# Nanobody edits against a Clostridium HEPN domain-containing protein

Target, a Clostridium HEPN domain-containing protein: MVSNMKNSIAEGCLNSCMEEINIIKKDIDNNKLARVNKFLIQYAIICASASIEVAVKTIISDQVQIGANENAKNYLNKAIRNNSMNPSYSKIQQLMNEINPKWKKDLLEQVRNHPNKDRITSSLDNIVKNRNGISHGRGANASIENVVQWLNDAINIVKIIDSVVDIDNN

Starting binder, a 118-residue nanobody (VHH): QVQLVETGGGLVQAGGSLRLSCATSGFISNSLAMGWYRQAPGKERELVASIMRYGNTFYADSVKGRFTISRDNAKNTISLEMNSLKPDDTAVYYCNIIRIRRGYSTNWGQGTQVTVSS

Structure prediction before any mutation:
Amino acid sequence: MVSNMKNSIAEGCLNSCMEEINIIKKDIDNNKLARVNKFLIQYAIICASASIEVAVKTIISDQVQIGANENAKNYLNKAIRNNSMNPSYSKIQQLMNEINPKWKKDLLEQVRNHPNKDRITSSLDNIVKNRNGISHGRGANASIENVVQWLNDAINIVKIIDSVVDIDNN
Amino acid sequence: QVQLVETGGGLVQAGGSLRLSCATSGFISNSLAMGWYRQAPGKERELVASIMRYGNTFYADSVKGRFTISRDNAKNTISLEMNSLKPDDTAVYYCNIIRIRRGYSTNWGQGTQVTVSS
Repeated sequence: MVSNMKNSIAEGCLNSCMEEINIIKKDIDNNKLARVNKFLIQYAIICASASIEVAVKTIISDQVQIGANENAKNYLNKAIRNNSMNPSYSKIQQLMNEINPKWKKDLLEQVRNHPNKDRITSSLDNIVKNRNGISHGRGANASIENVVQWLNDAINIVKIIDSVVDIDNN
Repeated sequence: QVQLVETGGGLVQAGGSLRLSCATSGFISNSLAMGWYRQAPGKERELVASIMRYGNTFYADSVKGRFTISRDNAKNTISLEMNSLKPDDTAVYYCNIIRIRRGYSTNWGQGTQVTVSS
């Protein structure tokens, strides 16, 4: 279970996805030869990518909206929360830099200091790469165990984003 | 097991539109993930569109902006609205329930043929 995030909506989104992917893993483990398993793995990848995207956009949008009037909130919801984005590590950095370059700087510093920095960034990008492969009709080249590990790793980056995206961290 | 019946296919000229419908023998809800798949001759079956739990959607790049997936829980149906059809969209189209929480198994129906002439 994901815990200790400041943004409770993002935390709930990630926990809901983890629960669903663990159910998929149990279903696959109960019948490893089922032809449906490749489609369950595709769904798990899509869910992981979507949950990371929603969590990241929610963290950022909620902070940007602090103190905004209702008209500005309506625009920010359309521009960030409701706007589709590819949640790759580089695209997340780009979004954070466009809003506040210090947020990107702090993200990069904390990821660089993470004991598993290479794995957590690779895992995030593996989710996105496989989701893009599904979009291109190539299917997914992953096991359900890969997806579980990649999501757990990518959550470390989302937790860092949650910690550095702060009103006091102008 | 949930049975799935796809309808609405046919022959259409490029640029035309079709609406596919999928009737299920079990009830559906916003807590289920459902999808449309297609299989062209000589190719593997591929995911075209899905409607995930609580309404989030996914589309293959080849159909994004042209196809719309929706569901009607009261009628136990999911639909695929297909606009601006291209010859490359020619395939047998299948619906399925992607994830089943209570042990419903997924299985394939006969599908519905979509043929897009140039």

The site lay on the target's helices. Target Y43 sat against binder A33, M52 and I98, while target F39 met binder framework residues Y37 and W108. To one side, binder R53 paired with target E20, and binder F58 and D61 engaged the target stretch from R131 to H136. Numbering is sequential along each chain, with no antibody scheme.

All structures and binding verdicts here came from modelling the interface, not from measurement. Each mutant was built on and compared with the working design, the best one up to that point.

## F58Y

Binder F58, in CDR2, packed against target I46, R131, I134 and S135. The predicted call on F58Y was far worse, and the edit was dropped. The mutant could not be placed reliably on the target. Tyrosine adds only a hydroxyl, which may have been hard to accommodate in this largely nonpolar contact.

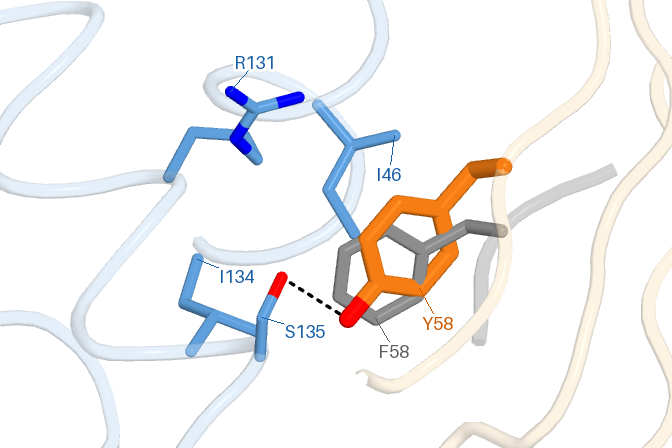
F58Y beside target I46, R131, I134 and S135, with the old side chain gray, the new one orange and target residues blue. These views use one predicted model apiece and draw its polar contacts as dashes; the text counts only contacts that most of the models share.

## M52I+F58Y

Binder M52, in CDR2, rested on target Y43 and I46, near the patch held by binder F58. The modelled interface for M52I+F58Y was far poorer than the working design's, and neither edit was kept. Again no dependable pose emerged. F58Y had done the same alone, so this showed only that M52I did not rescue it.

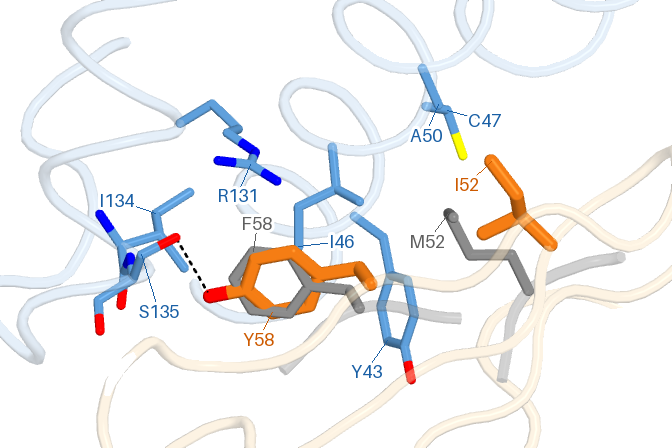
M52I+F58Y with target Y43, I46, R131, I134 and S135.

## I100M

Binder I100, in CDR3, only grazed target D27. With I100M, the nanobody was predicted to bind on par with the working design, which stayed in place. Methionine made no lasting target contact. Swapping one nonpolar side chain for another presumably offered nothing to the nearby carboxylate.

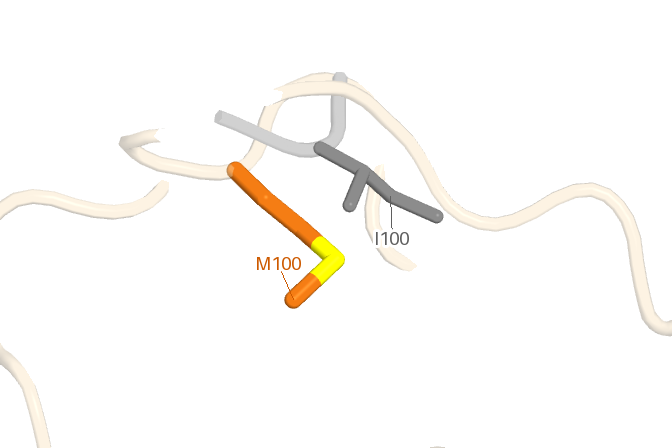
I100M, with no target residue close enough to be drawn.

## M52I+R53S

Binder M52 touched target Y43 and I46, and its CDR2 neighbour R53 packed and formed a salt bridge with target E20. The M52I+R53S mutant was an equivalent binder in the prediction and was not adopted. Isoleucine held target Y43 but not I46, while serine hydrogen-bonded to target E20. That bond may have partly replaced the salt bridge, though the two edits' effects could not be separated.

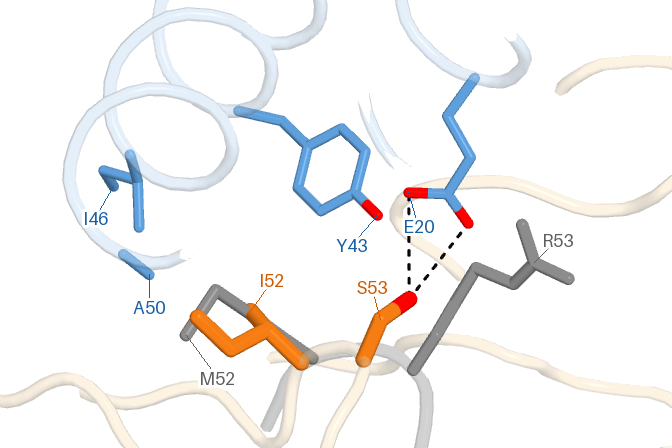
M52I+R53S with target E20, Y43, I46 and A50.

## I100R

Binder I100 still lay at the edge of the interface, just brushing target D27. Predicted affinity after I100R stood far above that of the working design, and the edit was carried forward.

Arginine formed a salt bridge with target D27 and packed on target I23. Binder Y104 gained packing on target I23 and I24, and binder Y37 a hydrogen bond to target Q42, although binder R53 lost its packing on target E20. Since methionine had made no difference, the likely key was a positive charge on a chain long enough to reach the acid.

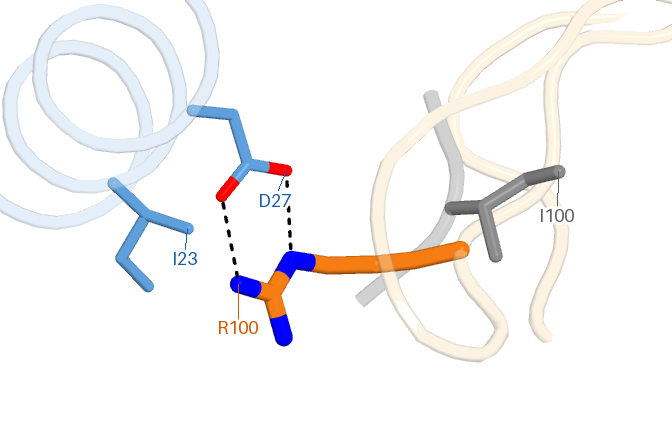
I100R with target I23 and D27.

## G103P

Binder G103, in CDR3, made only glancing contact with target D27. For G103P the computed call was far worse, so glycine stayed. Proline's own contact was just as faint, but binder R100 lost both its salt bridge to target D27 and its packing on target I23, and binder Y104 stopped packing on D27. Proline's restricted backbone probably disturbed the loop shape that presented these side chains.

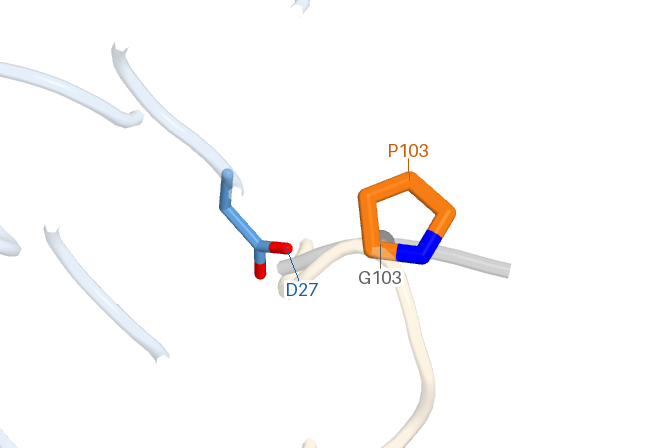
G103P with target D27.

## S29K+Y104P

Binder S29, in CDR1, had no persistent target contact. Binder Y104, in CDR3, packed on target I23, I24, D27 and L40, with a backbone hydrogen bond to D27. The interface modelled for S29K+Y104P was far weaker than the working design's, and the pair was discarded.

Lysine found no steady partner, and proline touched only target V36 and L40. The pose shifted: binder R100 gained a salt bridge to target E19, while binder Y37 lost its bond to target Q42. Removing the broad tyrosine ring seemed the likelier cause, but neither edit was tried alone.

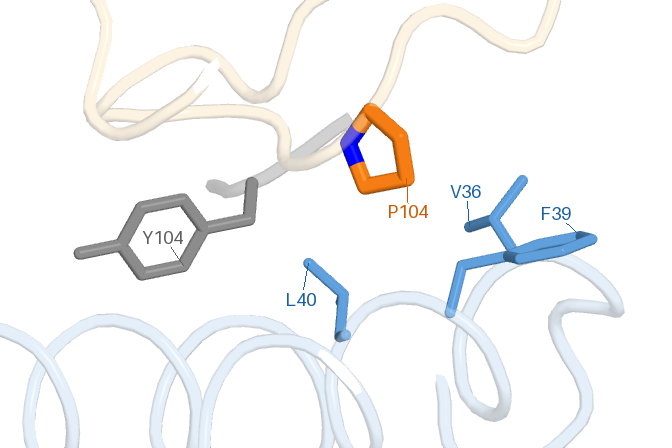
Y104P with target V36, F39 and L40, the old binder laid onto the new pose.

## Y54S

Binder Y54, in CDR2, lay marginally against target E20. Y54S gave what was predicted to be a better binder, which became the working design.

Serine made no stable target contact, and the changes appeared elsewhere. Binder L32 traded target Y43 for I24, binder S50 packed on target Y43, and binder Y37 hydrogen-bonded to it, while binder M52 left target I46. Shedding a bulky, little-used ring may have let the surrounding residues settle more closely.

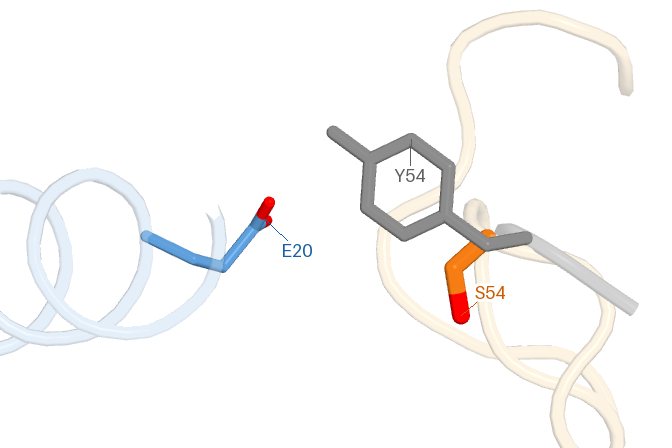
Y54S with target E20.

## L32F

Binder L32, in CDR1, now packed on target E20 and I24. Set against the working design, the L32F mutant was a far weaker binder in the model and was set aside. No trustworthy pose was found, so no contacts explained the drop. The rigid ring may not have fitted among the neighbouring side chains as they then stood.

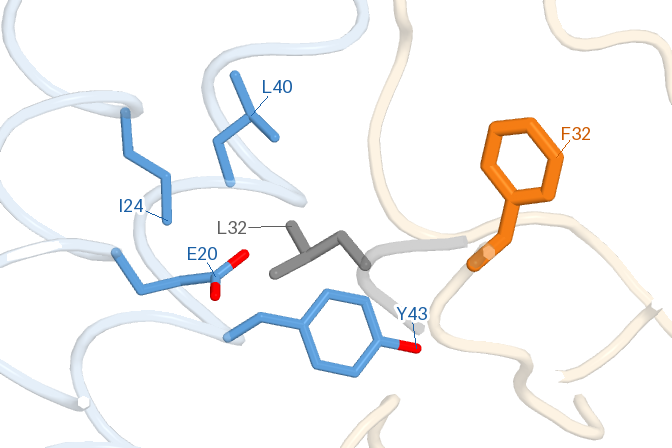
L32F, laid onto the earlier design's pose, with target E20, I24, L40 and Y43.

## L32F+M52L

Binder L32 touched target E20 and I24, and binder M52 touched target Y43. Expected affinity after L32F+M52L stood above that of the working design, and both edits were kept.

Phenylalanine packed on target E20, I24 and Y43, while leucine lay on target I46 and C47. Binder N56 gained packing on target A50, and binder Y104 a hydrogen bond to target E20. Given how L32F had fared alone, leucine at 52 plausibly made room for the ring by vacating target Y43. M52L was never tested by itself, so the gain belonged to the pair.

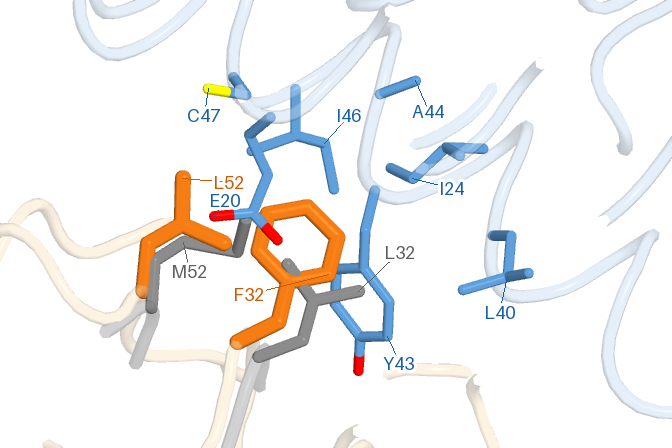
L32F+M52L with target E20, I24, Y43, I46 and C47.

## G35V

Binder G35, in CDR1, was only just in touch with target Y43. The predicted call on G35V was far worse, and it was not retained. Valine made no consistent target contact. Binder Y37 and S50 lost their hold on target Y43, and binder F32 slid from target I24 to I23. New contacts, from binder R45 to target F39 and binder R53 to target S16, did not compensate. The branched side chain probably crowded the space around target Y43.

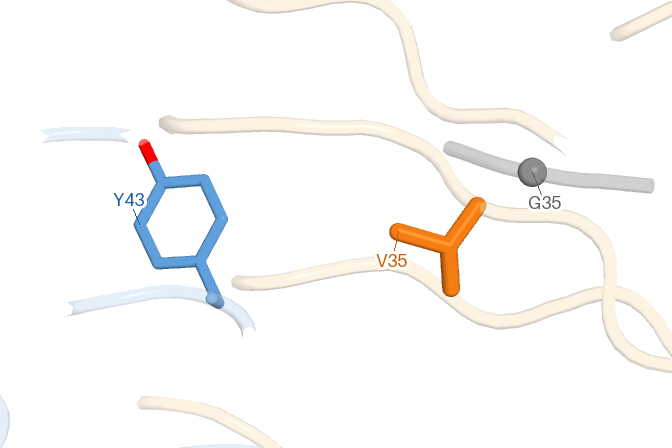
G35V with target Y43.

## F58W

Binder F58 still sat against target I46, R131, I134 and S135. The computed interface for F58W was poorer than the working design's, so phenylalanine remained.

Tryptophan kept all those partners and hydrogen-bonded to target S135, and binder F32 gained target C47. However, binder D61 lost a hydrogen bond to S135. The larger ring apparently could be housed, but its new bond may merely have displaced an existing one.

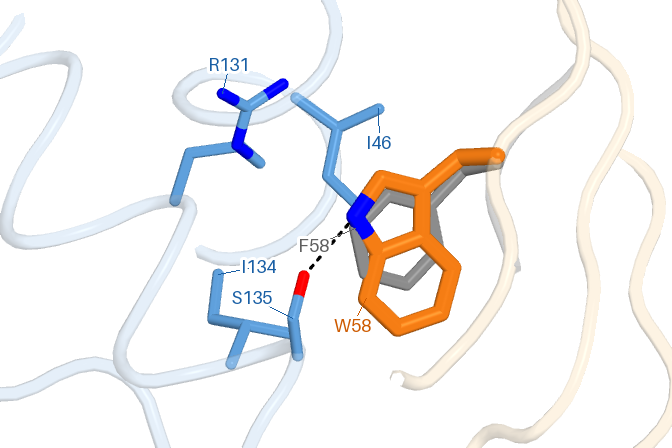
F58W with target I46, R131, I134 and S135.

## F58H

The same binder phenylalanine bridged target I46 and the R131, I134 and S135 patch. With F58H, the nanobody was expected to bind far more poorly than the working design, and the edit was dropped. It yielded no reliable pose. Histidine is smaller and more polar, and taken with tyrosine and tryptophan, it suggested that this patch preferred a purely hydrocarbon ring of phenylalanine's size.

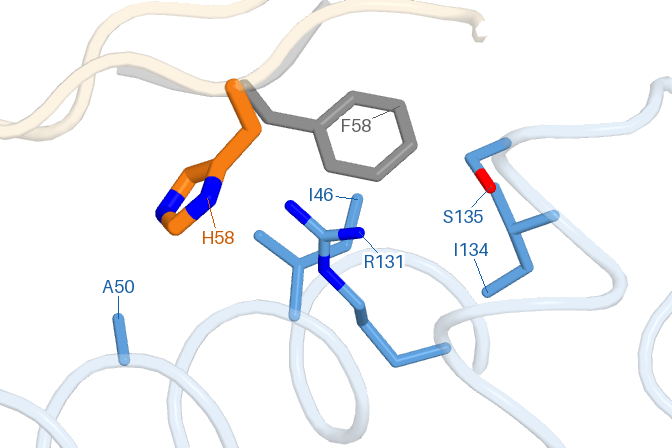
F58H, laid onto the earlier design's pose, with target I46, R131, I134 and S135.

## I98P

Binder I98, in CDR3, packed on target Y43. The I98P mutant was predicted to be a far weaker binder than the working design and went no further. Proline touched target L40 as well as Y43, but binder Y37 lost its hydrogen bond to target Q42. These small changes hardly explained so large a drop. Proline may have strained the backbone at the base of the loop.

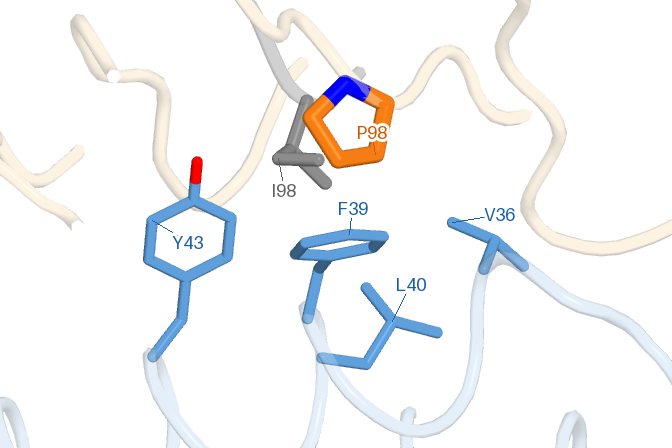
I98P with target V36, F39, L40 and Y43.

## A33S

Binder A33, in CDR1, lay against target Y43. Modelled affinity after A33S stood far below that of the working design, so alanine was retained. The nanobody took a different pose, with serine hydrogen-bonded to target S16. A hydroxyl was probably unwelcome where a plain methyl had met the tyrosine.

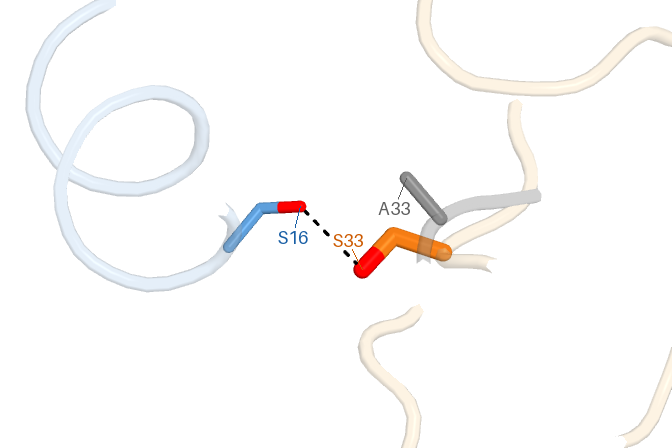
A33S with target S16, the old binder laid onto the new pose.

## S50T+Y59S

In CDR2, binder S50 packed on target Y43, and binder Y59 skimmed target S135. The computed call on S50T+Y59S was far worse, and neither edit was adopted.

Threonine had no regular target contact, and the new serine still only skimmed target S135. The pose moved, pulling binder F32 off target E20, I24 and Y43. Threonine's extra methyl may have crowded Y43, or losing the ring at 59 may have loosened CDR2. The mutant could not distinguish the two.

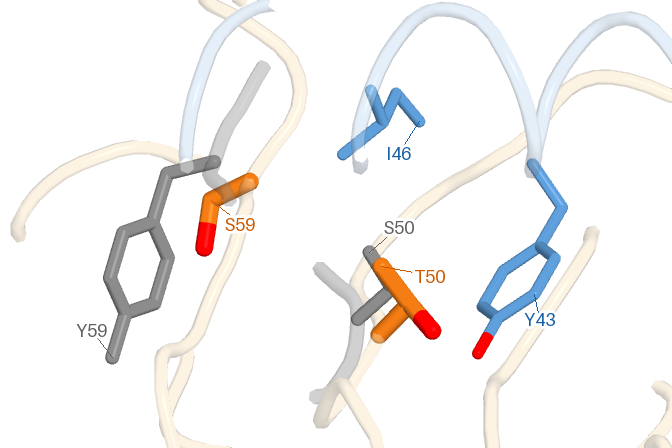
S50T+Y59S with target Y43 and I46.

## Y59F

Binder Y59 had only its light contact with target S135. The predicted interface for Y59F was about equal to that of the working design, which was left unchanged. Phenylalanine touched target S135 just as lightly, suggesting that the hydroxyl contributed little.

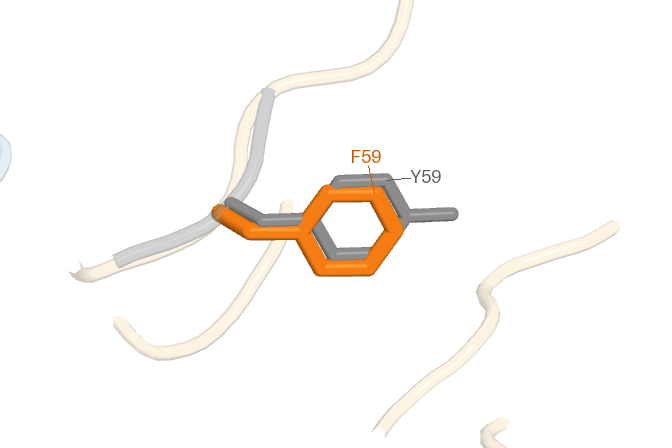
Y59F, with no target residue close enough to be drawn.

## N56D

Binder N56, in CDR2, packed on target A50. N56D gave what was modelled as a far poorer binder than the working design, and it was rejected. No credible pose was obtained. Aspartate has nearly the same shape as asparagine, so the likely problem was a negative charge against a nonpolar surface.

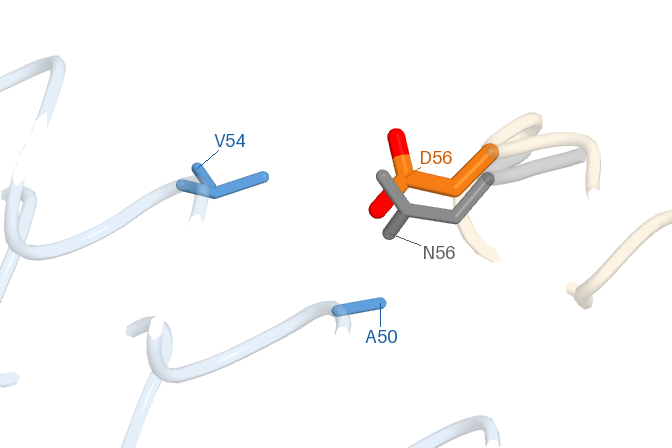
N56D, laid onto the earlier design's pose, with target A50 and V54.

## Final design: L32F+M52L+Y54S+I100R

The best design overall had a confidently modelled interface and was predicted to bind far better than the start.

Final sequence: QVQLVETGGGLVQAGGSLRLSCATSGFISNSFAMGWYRQAPGKERELVASILRSGNTFYADSVKGRFTISRDNAKNTISLEMNSLKPDDTAVYYCNIIRRRRGYSTNWGQGTQVTVSS

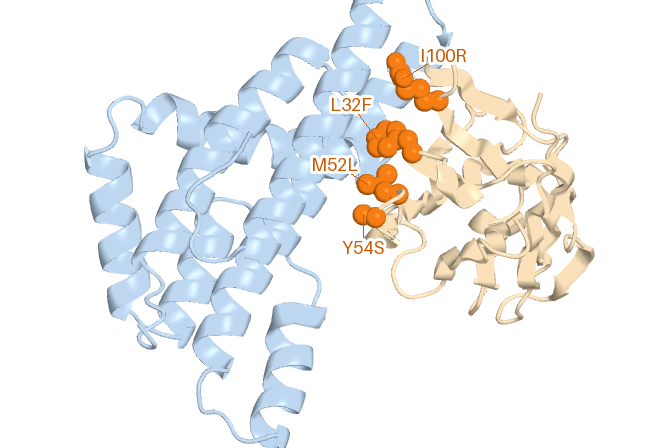
The whole final complex, with the target pale blue, the binder pale orange and the side chains that differ from the start as orange spheres.

## What this target wants from a binder

The predictions favored a close fit around target Y43: small binder residues A33, G35 and S50, packing from I98, and Y37 hydrogen-bonding to target Q42 and Y43. Phenylalanine at binder 32 helped only when paired with leucine at 52, which covered target I46 and C47. Binder Y37 and W108 held target F39.

On one flank, the models preferred arginine at binder 100 for target D27, with binder Y104 spread over target I23, I24 and L40. On the other, they preferred phenylalanine at binder 58 against target I46 and I134, with binder D61 bonding to target S135 and H136. Serine suited binder 54 better than tyrosine, and 59 accepted tyrosine or phenylalanine.

The predictions disfavored added bulk at binder 35, a hydroxyl at 33, negative charge at 56, other aromatics at 58, and proline at 98 or 103. Proline at 104 and threonine at 50 also looked risky, though each was seen only alongside another edit.